Sequence variants of a minibinder against ribosomal protein bL17

The starting design is an 83-residue helical minibinder lying against the strands and adjoining loops of its target, the bacterial large ribosomal subunit protein bL17. All structures and binding effects here are computed rather than measured.

Target: MRHRLAHRKLNRDSAGRKALLRGLATQLIEYGTVVTTIERAKELRKVVEPLVALARVDSVNNRRSAAATLYSKKSVGDLFSRVAPANATRQGGYTRILKLGLRPGDNARRAIIEFVEPTAIKAAETTAPVAAN

Starting design: GYSDEEIEELEFQVVLDMNKVKYIMRQAEKGKSIEEIRELIRKVDLPAMKSRAEKLLKVTEREIFKKRLKKMIENLNKLLALQ

Backbone model:
Amino acid sequence: MRHRLAHRKLNRDSAGRKALLRGLATQLIEYGTVVTTIERAKELRKVVEPLVALARVDSVNNRRSAAATLYSKKSVGDLFSRVAPANATRQGGYTRILKLGLRPGDNARRAIIEFVEPTAIKAAETTAPVAAN
Amino acid sequence: GYSDEEIEELEFQVVLDMNKVKYIMRQAEKGKSIEEIRELIRKVDLPAMKSRAEKLLKVTEREIFKKRLKKMIENLNKLLALQ
């Protein structure tokens, strides 16, 4: 697969890591699933689960708060109109992390983070989400 | 088989397919009519999803994928029978 050509030169940069987590959060809300490293999946859960809880109340202030983390108006809309309602009966536990383990020669531990309650079908499987490393 | 990059791309595509299959199965669990389920099935390519899942099952060394793929293929067969 073609990954983004942005080199991991910014991997040591905390601002770059925060931007990465915001991109992953946007992707998780839009697609319902993300493949990344286990450590980033754990951090992403800490970002996304409070957003789902926040979105239980659809207000202008709450949408602004979500927009401070999410990059697109589409993902904010998805959070409030689709993701939060699908999880209305849950009190936390909106996501799960599935460890993929190591491959021979691969030192990166990969994981899937996804919403436990599936929330949509995209019309086509044409765009690969950014897989952060 | 093959390269790590090719396996990663297949894994990525299959993960997206799994989410779609889970959604369709969940709608059936919620009591959607057969006609409604067939409409959802038309939005996806079940034979292609099954082919990718079977290919990944043969090549993956990842135990979590093997278990999930077997379940996914079972569900795909159920959906194919509804077409």
């Amino acid at each position: 697969m073609r990954h983004r050509l942005a080199h991991r030169k910014l991997n040591r940069d905390s601002a770059g890591r925060k931007a990465l987590l915001r991109g992953l959060a946007t992707q998780l809300i839009e697609y319902g699933t993300v493949v990344t490293t286990i450590e980033r999946a754990k951090e992403l859960r800490k970002v996304v689960e409070p957003l789902v809880a926040l979105a239980r109340v659809d207000s202008v202030n709450n949408r602004r708060s979500a927009a401070a983390t999410l990059y697109s108006k589409k993902s904010v809309g998805d959070l409030f109109s689709r993701v939060a309602p699908a999880n209305a009966t849950r009190q936390g536990g909106y996501t799960r992390i599935l460890k993929l383990g190591l491959r021979p020669g691969d030192n990166a531990r990969r994981a899937i983070i996804e919403f436990v309650e599936p929330t949509a079908i995209k019309a086509a499987e044409t765009t690969a989400p950014v897989a952060a490393n | 088989g093959y390269s790590d990059e090719e396996i990663e791309e297949l894994e990525f595509q299959v993960v997206l397919d799994m989410n779609k299959v889970k959604y369709i199965m969940r709608q059936a669990e919620k009591g959607k009519s057969i006609e409604e389920i067939r409409e959802l099935i038309r939005k996806v390519d079940l034979p292609a999803m099954k082919s990718r899942a079977e290919k990944l099952l043969k090549v993956t060394e990842r135990e979590i994928f093997k278990k999930r793929l077997k379940k996914m293929i079972e569900n795909l067969n159920k959906l194919l029978a509804l077409q």

The binder's helix 1 supplies most of the contacts, reaching from target Arg103, across Thr33, Val35 and Ile112, to the loop around Pro118 and Ile121. Helix 4 rests on target Leu98 and Leu100. Each round mutates the reference, meaning the best design so far, and is compared with it.

1. Q: How does p.Lys22Arg stack up against the starting design on predicted binding? A: Far ahead, and it becomes the reference. Both side chains at this helix 1 position form a salt bridge with target Glu114 and touch Pro118. Arginine also hydrogen-bonds to the backbone of target Phe115 and Val116, probably because its broad guanidinium group can serve several acceptors at once.

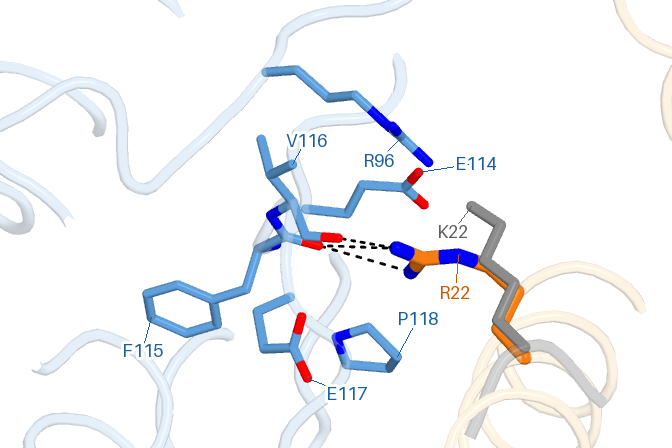
The p.Lys22Arg site near target Glu114, Phe115 and Val116, with the old side chain gray, the new one orange and target residues blue. Each close-up shows one of several predicted models, with close polar atoms joined by dashes; the discussion ignores those that don't recur across predictions.

2. Q: What consequence does p.Asp4Phe + p.Val44Tyr have for binding? A: Predicted binding weakens, so the reference stands. In helix 1, Phe4 only grazes target Arg103 and Pro104, as aspartate does. Binder loop position 44 trades target Ile121 for Ala123, possibly a poorer hydrophobic partner, though neither mutation is tested alone.

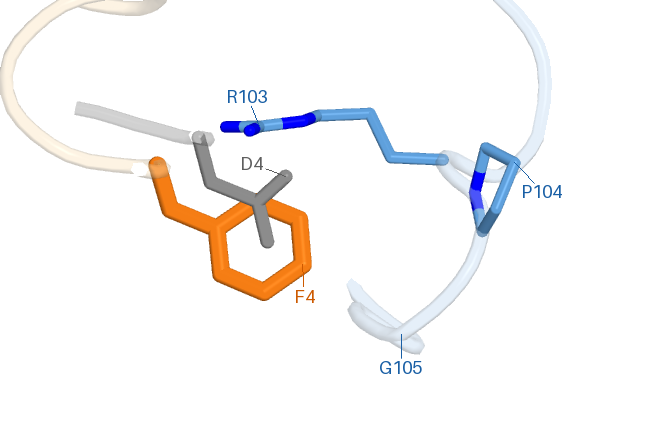
The p.Asp4Phe site near target Arg103 and Pro104.

3. Q: Is p.Glu8Leu + p.Arg22Glu neutral for binding? A: No, it is predicted to be highly detrimental and is dropped. The variant cannot be placed reliably on the target. Both helix 1 mutations remove salt-bridging groups: in the reference, Glu8 pairs with target Arg103 and Arg110, and Arg22 with target Glu114, which glutamate would probably repel.

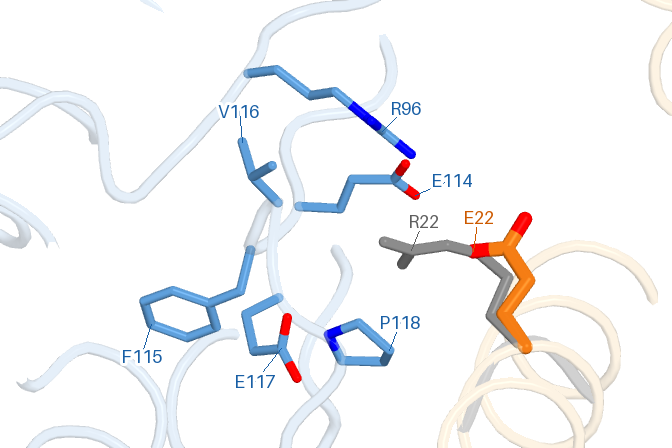
The p.Arg22Glu mutation overlaid on the reference pose, near target Arg96 and Glu114.

4. Q: Is p.Arg22Glu + p.Leu40Val predicted to bind more strongly? A: No, far more weakly, and it is set aside. Again no dependable pose emerges. The repeated charge reversal is the natural suspect, but shortening Leu40 in helix 2 may also cost packing against target Ile121.

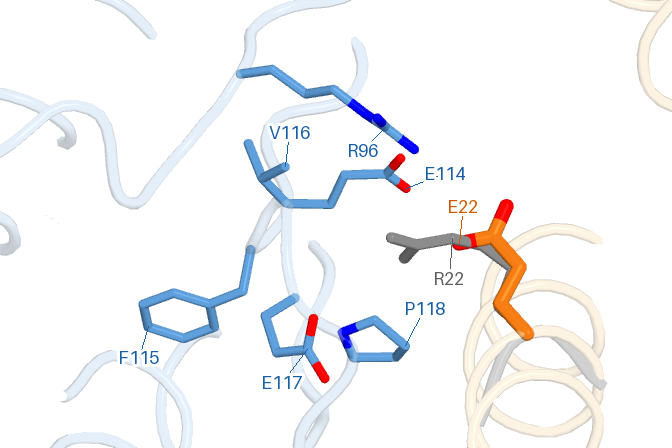
The p.Arg22Glu mutation overlaid on the reference pose, beside target Glu114 through Pro118.

5. Q: Is p.Glu11Asp + p.Leu40Ala expected to keep, gain or lose binding? A: It is likely to lose a great deal, so the reference stays. With its placement uncertain, any explanation is tentative. Alanine may fall short of target Ile121, while aspartate in helix 1 may withdraw a charge that only just reaches target Arg110.

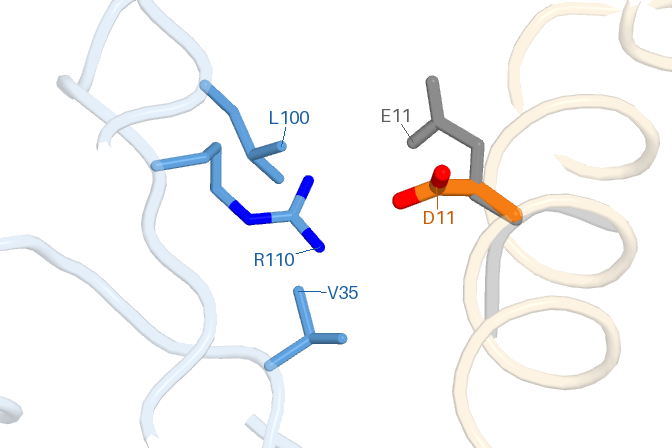
The p.Glu11Asp mutation overlaid on the reference pose, near target Val35, Leu100 and Arg110.

6. Q: How does p.Leu16His + p.Arg62Ser compare with the reference? A: It is ahead on predicted binding, and both mutations carry forward. In helix 1, His16 keeps leucine's contact with target Tyr31 and adds Thr33. In a binder loop, Ser62 still touches target Leu100 but hydrogen-bonds to the backbone of Lys99 instead of Leu100 and Gly101. Removing a positive charge near target Arg103 and Arg110 may help, although the credit cannot be divided.

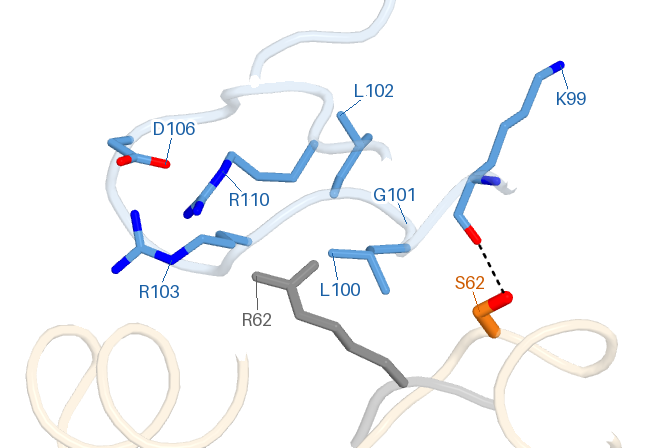
The p.Arg62Ser site near target Lys99, Leu100, Arg103 and Arg110.

7. Q: What does p.Arg68Lys do to binding? A: Modelled binding weakens, so Arg68 stays in helix 4. Lysine retains the salt bridge to target Glu114 and contact with Leu98, and adds Ile112. However, the pose shifts: binder His16 and Asn19 leave target Thr33, while contacts form with target Thr119 and Ile121. Arginine may hold a better overall alignment.

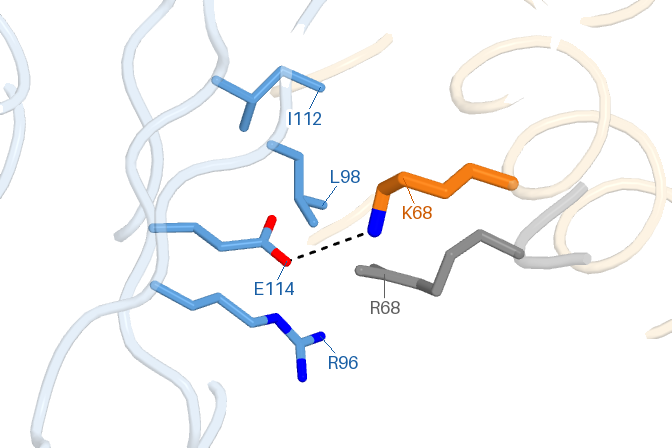
The p.Arg68Lys site near target Arg96, Leu98, Ile112 and Glu114.

8. Q: Is p.His16Arg + p.Asn19Tyr a neutral change? A: No, it is computed to be detrimental and is not kept. In helix 1, Arg16 holds target Tyr31 but loses Thr33. Tyr19 gives up asparagine's hydrogen bond to the target Tyr31 backbone for wider packing and bonds to Thr119. More contacts need not mean a better design.

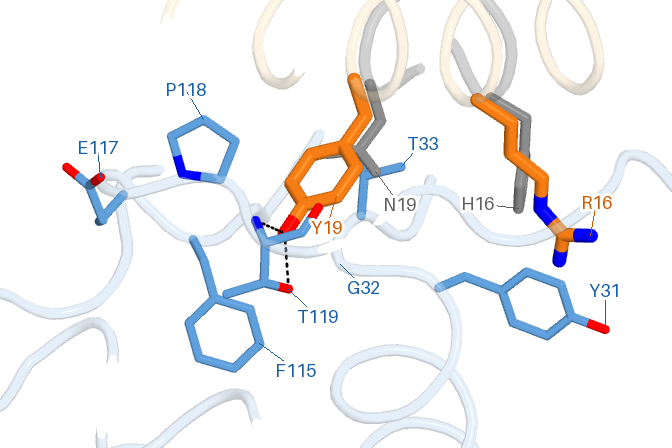
The p.His16Arg + p.Asn19Tyr sites near target Tyr31, Thr33 and Thr119.

9. Q: Is p.Asp4Glu + p.Arg42Lys predicted to strengthen binding? A: No, it appears comparable, and the reference is unchanged. Binder position 4 loses a backbone hydrogen bond to target Arg103, and position 42 in helix 2 has no lasting contact either way. Charge-preserving swaps at these peripheral sites seem tolerated.

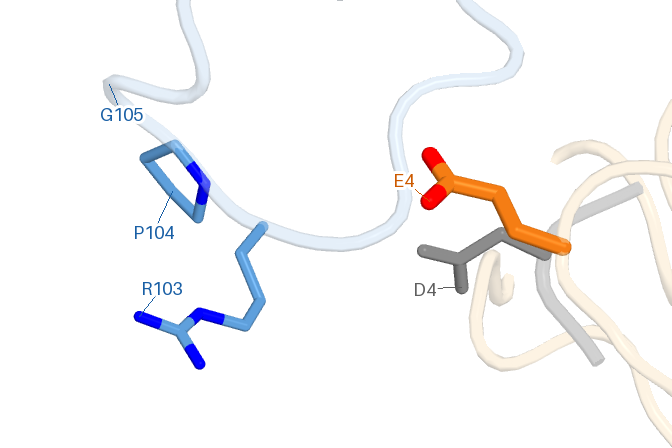
The p.Asp4Glu site near target Arg103 and Pro104.

10. Q: Should p.Arg22Lys keep, gain or lose binding? A: A large loss is predicted, so Arg22 remains. The salt bridge to target Glu114 survives, but the backbone bonds to Phe115 and Val116 vanish, mirroring round 1. Among other rearrangements, binder Arg26 leaves target Pro118 and binder Lys30 loses its bridge to target Glu117. Charge alone seems insufficient.

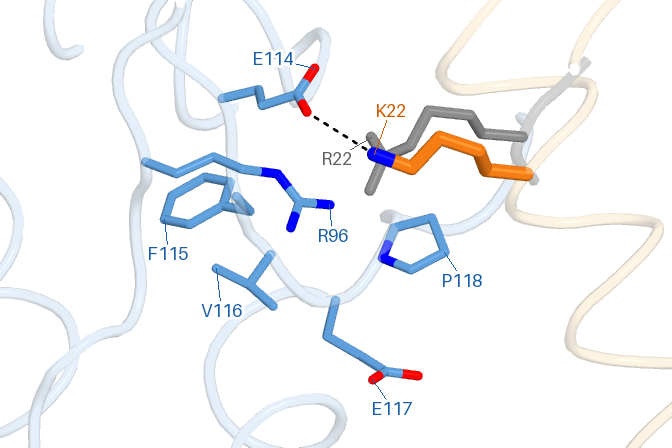
The p.Arg22Lys site near target Glu114, Phe115 and Val116.

11. Q: How does p.Phe12Thr + p.His16Arg stack up against the reference? A: Ahead on predicted binding, making it the new reference. Neither residue at helix 1 position 12 touches the target steadily. Binder positions 16 and 19 lose target Thr33, Arg16 stays on target Tyr31, and binder Lys43 gains target Ile121. These contacts do not clearly explain the improvement.

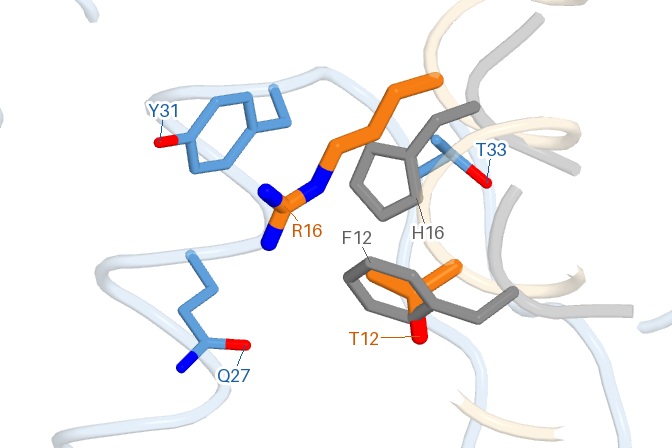
The p.Phe12Thr + p.His16Arg sites with target Gln27, Tyr31 and Thr33.

12. Q: What effect does p.Asn19Tyr + p.Tyr23Phe have? A: Computed binding becomes weaker, and neither mutation is kept. Tyr19 again swaps the backbone bond to target Tyr31 for one to Thr119. It also reaches target Ile121, which binder positions 23, 24 and 43 all lose, so its bulky ring may be displacing useful packing.

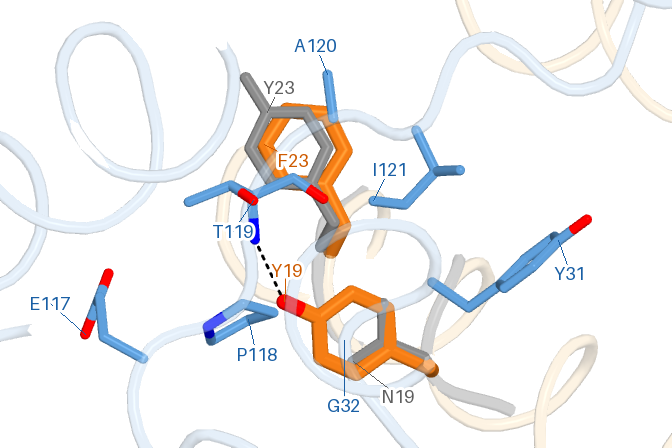
The p.Asn19Tyr + p.Tyr23Phe sites near target Tyr31, Thr119 and Ile121.

13. Q: Is p.Asn19Tyr + p.Ile64Phe neutral as far as binding goes? A: No, it is predicted to be very harmful and is discarded. In helix 4, Ile64 merely brushes target Lys99, whereas Phe64 rests on target Leu98, and neighbouring binder Phe65 loses target Ile112. Tyr19 again lacks the bond to target Tyr31 and touches Ile121, which binder Ile24 and Lys43 leave. Either new ring could disturb the fit.

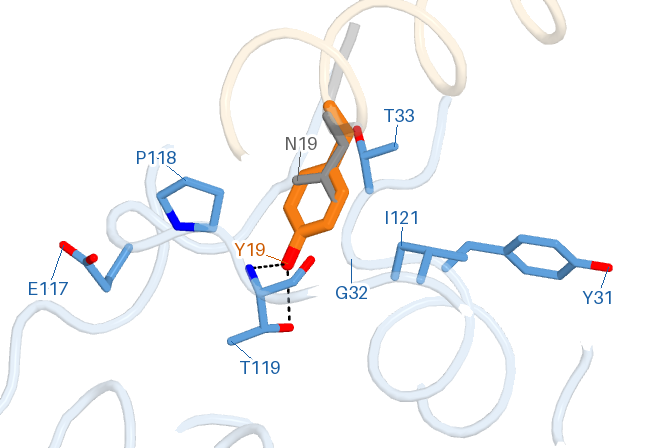
The p.Asn19Tyr site near target Tyr31, Pro118, Thr119 and Ile121.

14. Q: Is p.Val15Leu + p.Lys43Val predicted to bind more tightly? A: No, it looks about level, so the reference holds. In helix 1, Leu15 keeps target Ile112 but loses Thr33 and Val35. In helix 2, Val43 only skims target Ile121 and Thr126. Binder Asn19 gains target Thr33 but loses its bond to Tyr31, and binder Phe65 loses target Ile112. The contacts leave this tolerance unexplained.

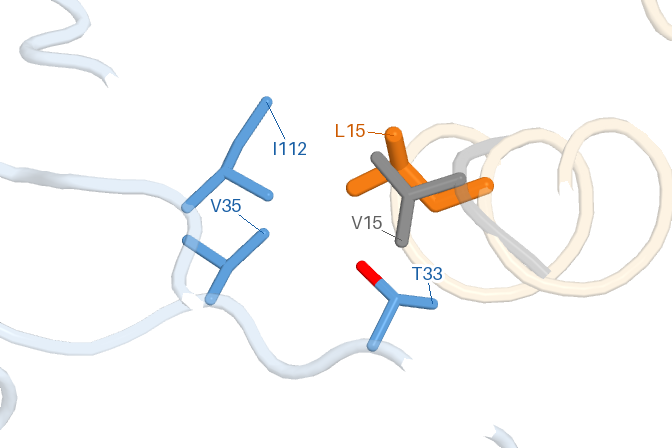
The p.Val15Leu site near target Thr33, Val35 and Ile112.

15. Q: Is p.Arg22Tyr + p.Phe65Tyr expected to keep, gain or lose binding? A: It is likely to lose heavily and is not adopted. Tyr65 preserves the helix 4 contacts with target Leu100 and Ile112. Tyr22 touches only target Pro118, without arginine's salt bridge or backbone bonds, making it the likelier cause.

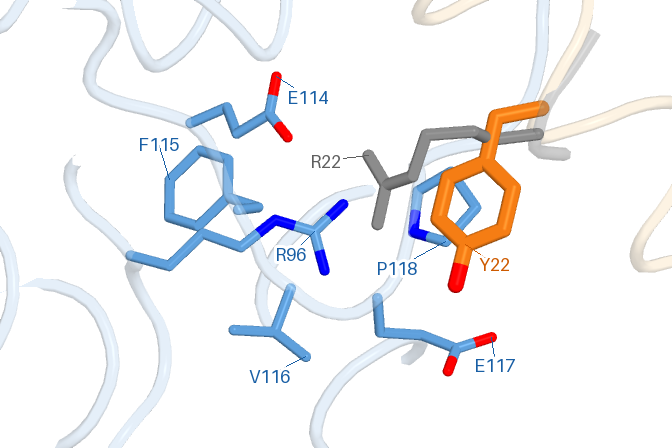
The p.Arg22Tyr site near target Glu114 through Pro118.

16. Q: Where does p.Arg22Ile stand against the reference? A: Far behind on predicted binding, so arginine stays. Isoleucine still touches target Pro118 but has no polar group for Glu114 or the nearby backbone. Hydrophobic contact apparently cannot replace those bonds.

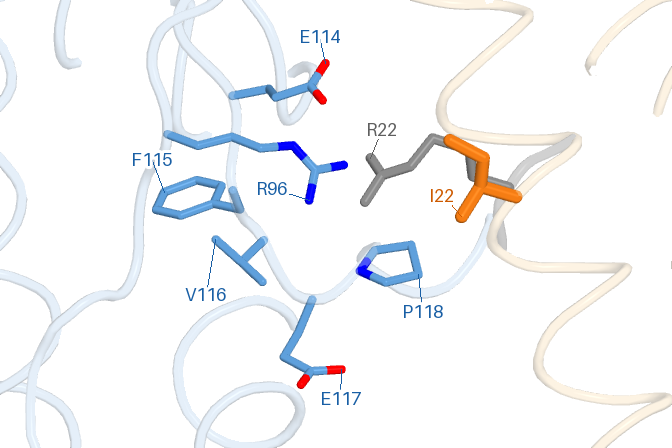
The p.Arg22Ile site near target Glu114 through Pro118.

The best design overall comes from round 11. It carries p.Phe12Thr + p.Leu16Arg + p.Lys22Arg + p.Arg62Ser and is predicted to bind far better than the start.

Final design: GYSDEEIEELETQVVRDMNKVRYIMRQAEKGKSIEEIRELIRKVDLPAMKSRAEKLLKVTESEIFKKRLKKMIENLNKLLALQ

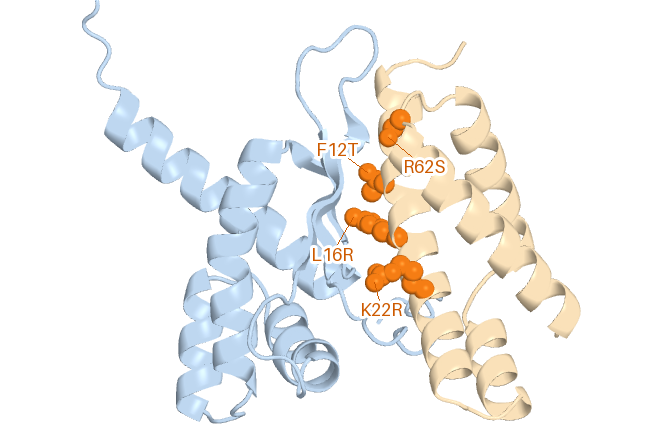
The final complex, with the target pale blue, the binder pale orange and side chains that differ from the start as orange spheres.

Above all, the predictions favor arginine at binder position 22, engaging both target Glu114 and the backbone of Phe115 and Val116. They also prefer arginine to lysine at binder position 68, beside the same glutamate. Ser62 and Thr12 with Arg16 are favored, but only on evidence from paired mutations. The preferred interface keeps hydrophobic packing from binder Val15 and Phe65 on the target strands, and from Tyr23 and Ile24 on target Ile121. Binder Glu8 and Glu11 complement target arginines, while binder Arg26 and Lys30 meet target Glu117.

The predictions disfavor replacing Arg22, even with lysine. Less certainly, since neither change is tested alone, they also disfavor tyrosine in place of the binder's small, polar Asn19, and shorter side chains in place of its Leu40.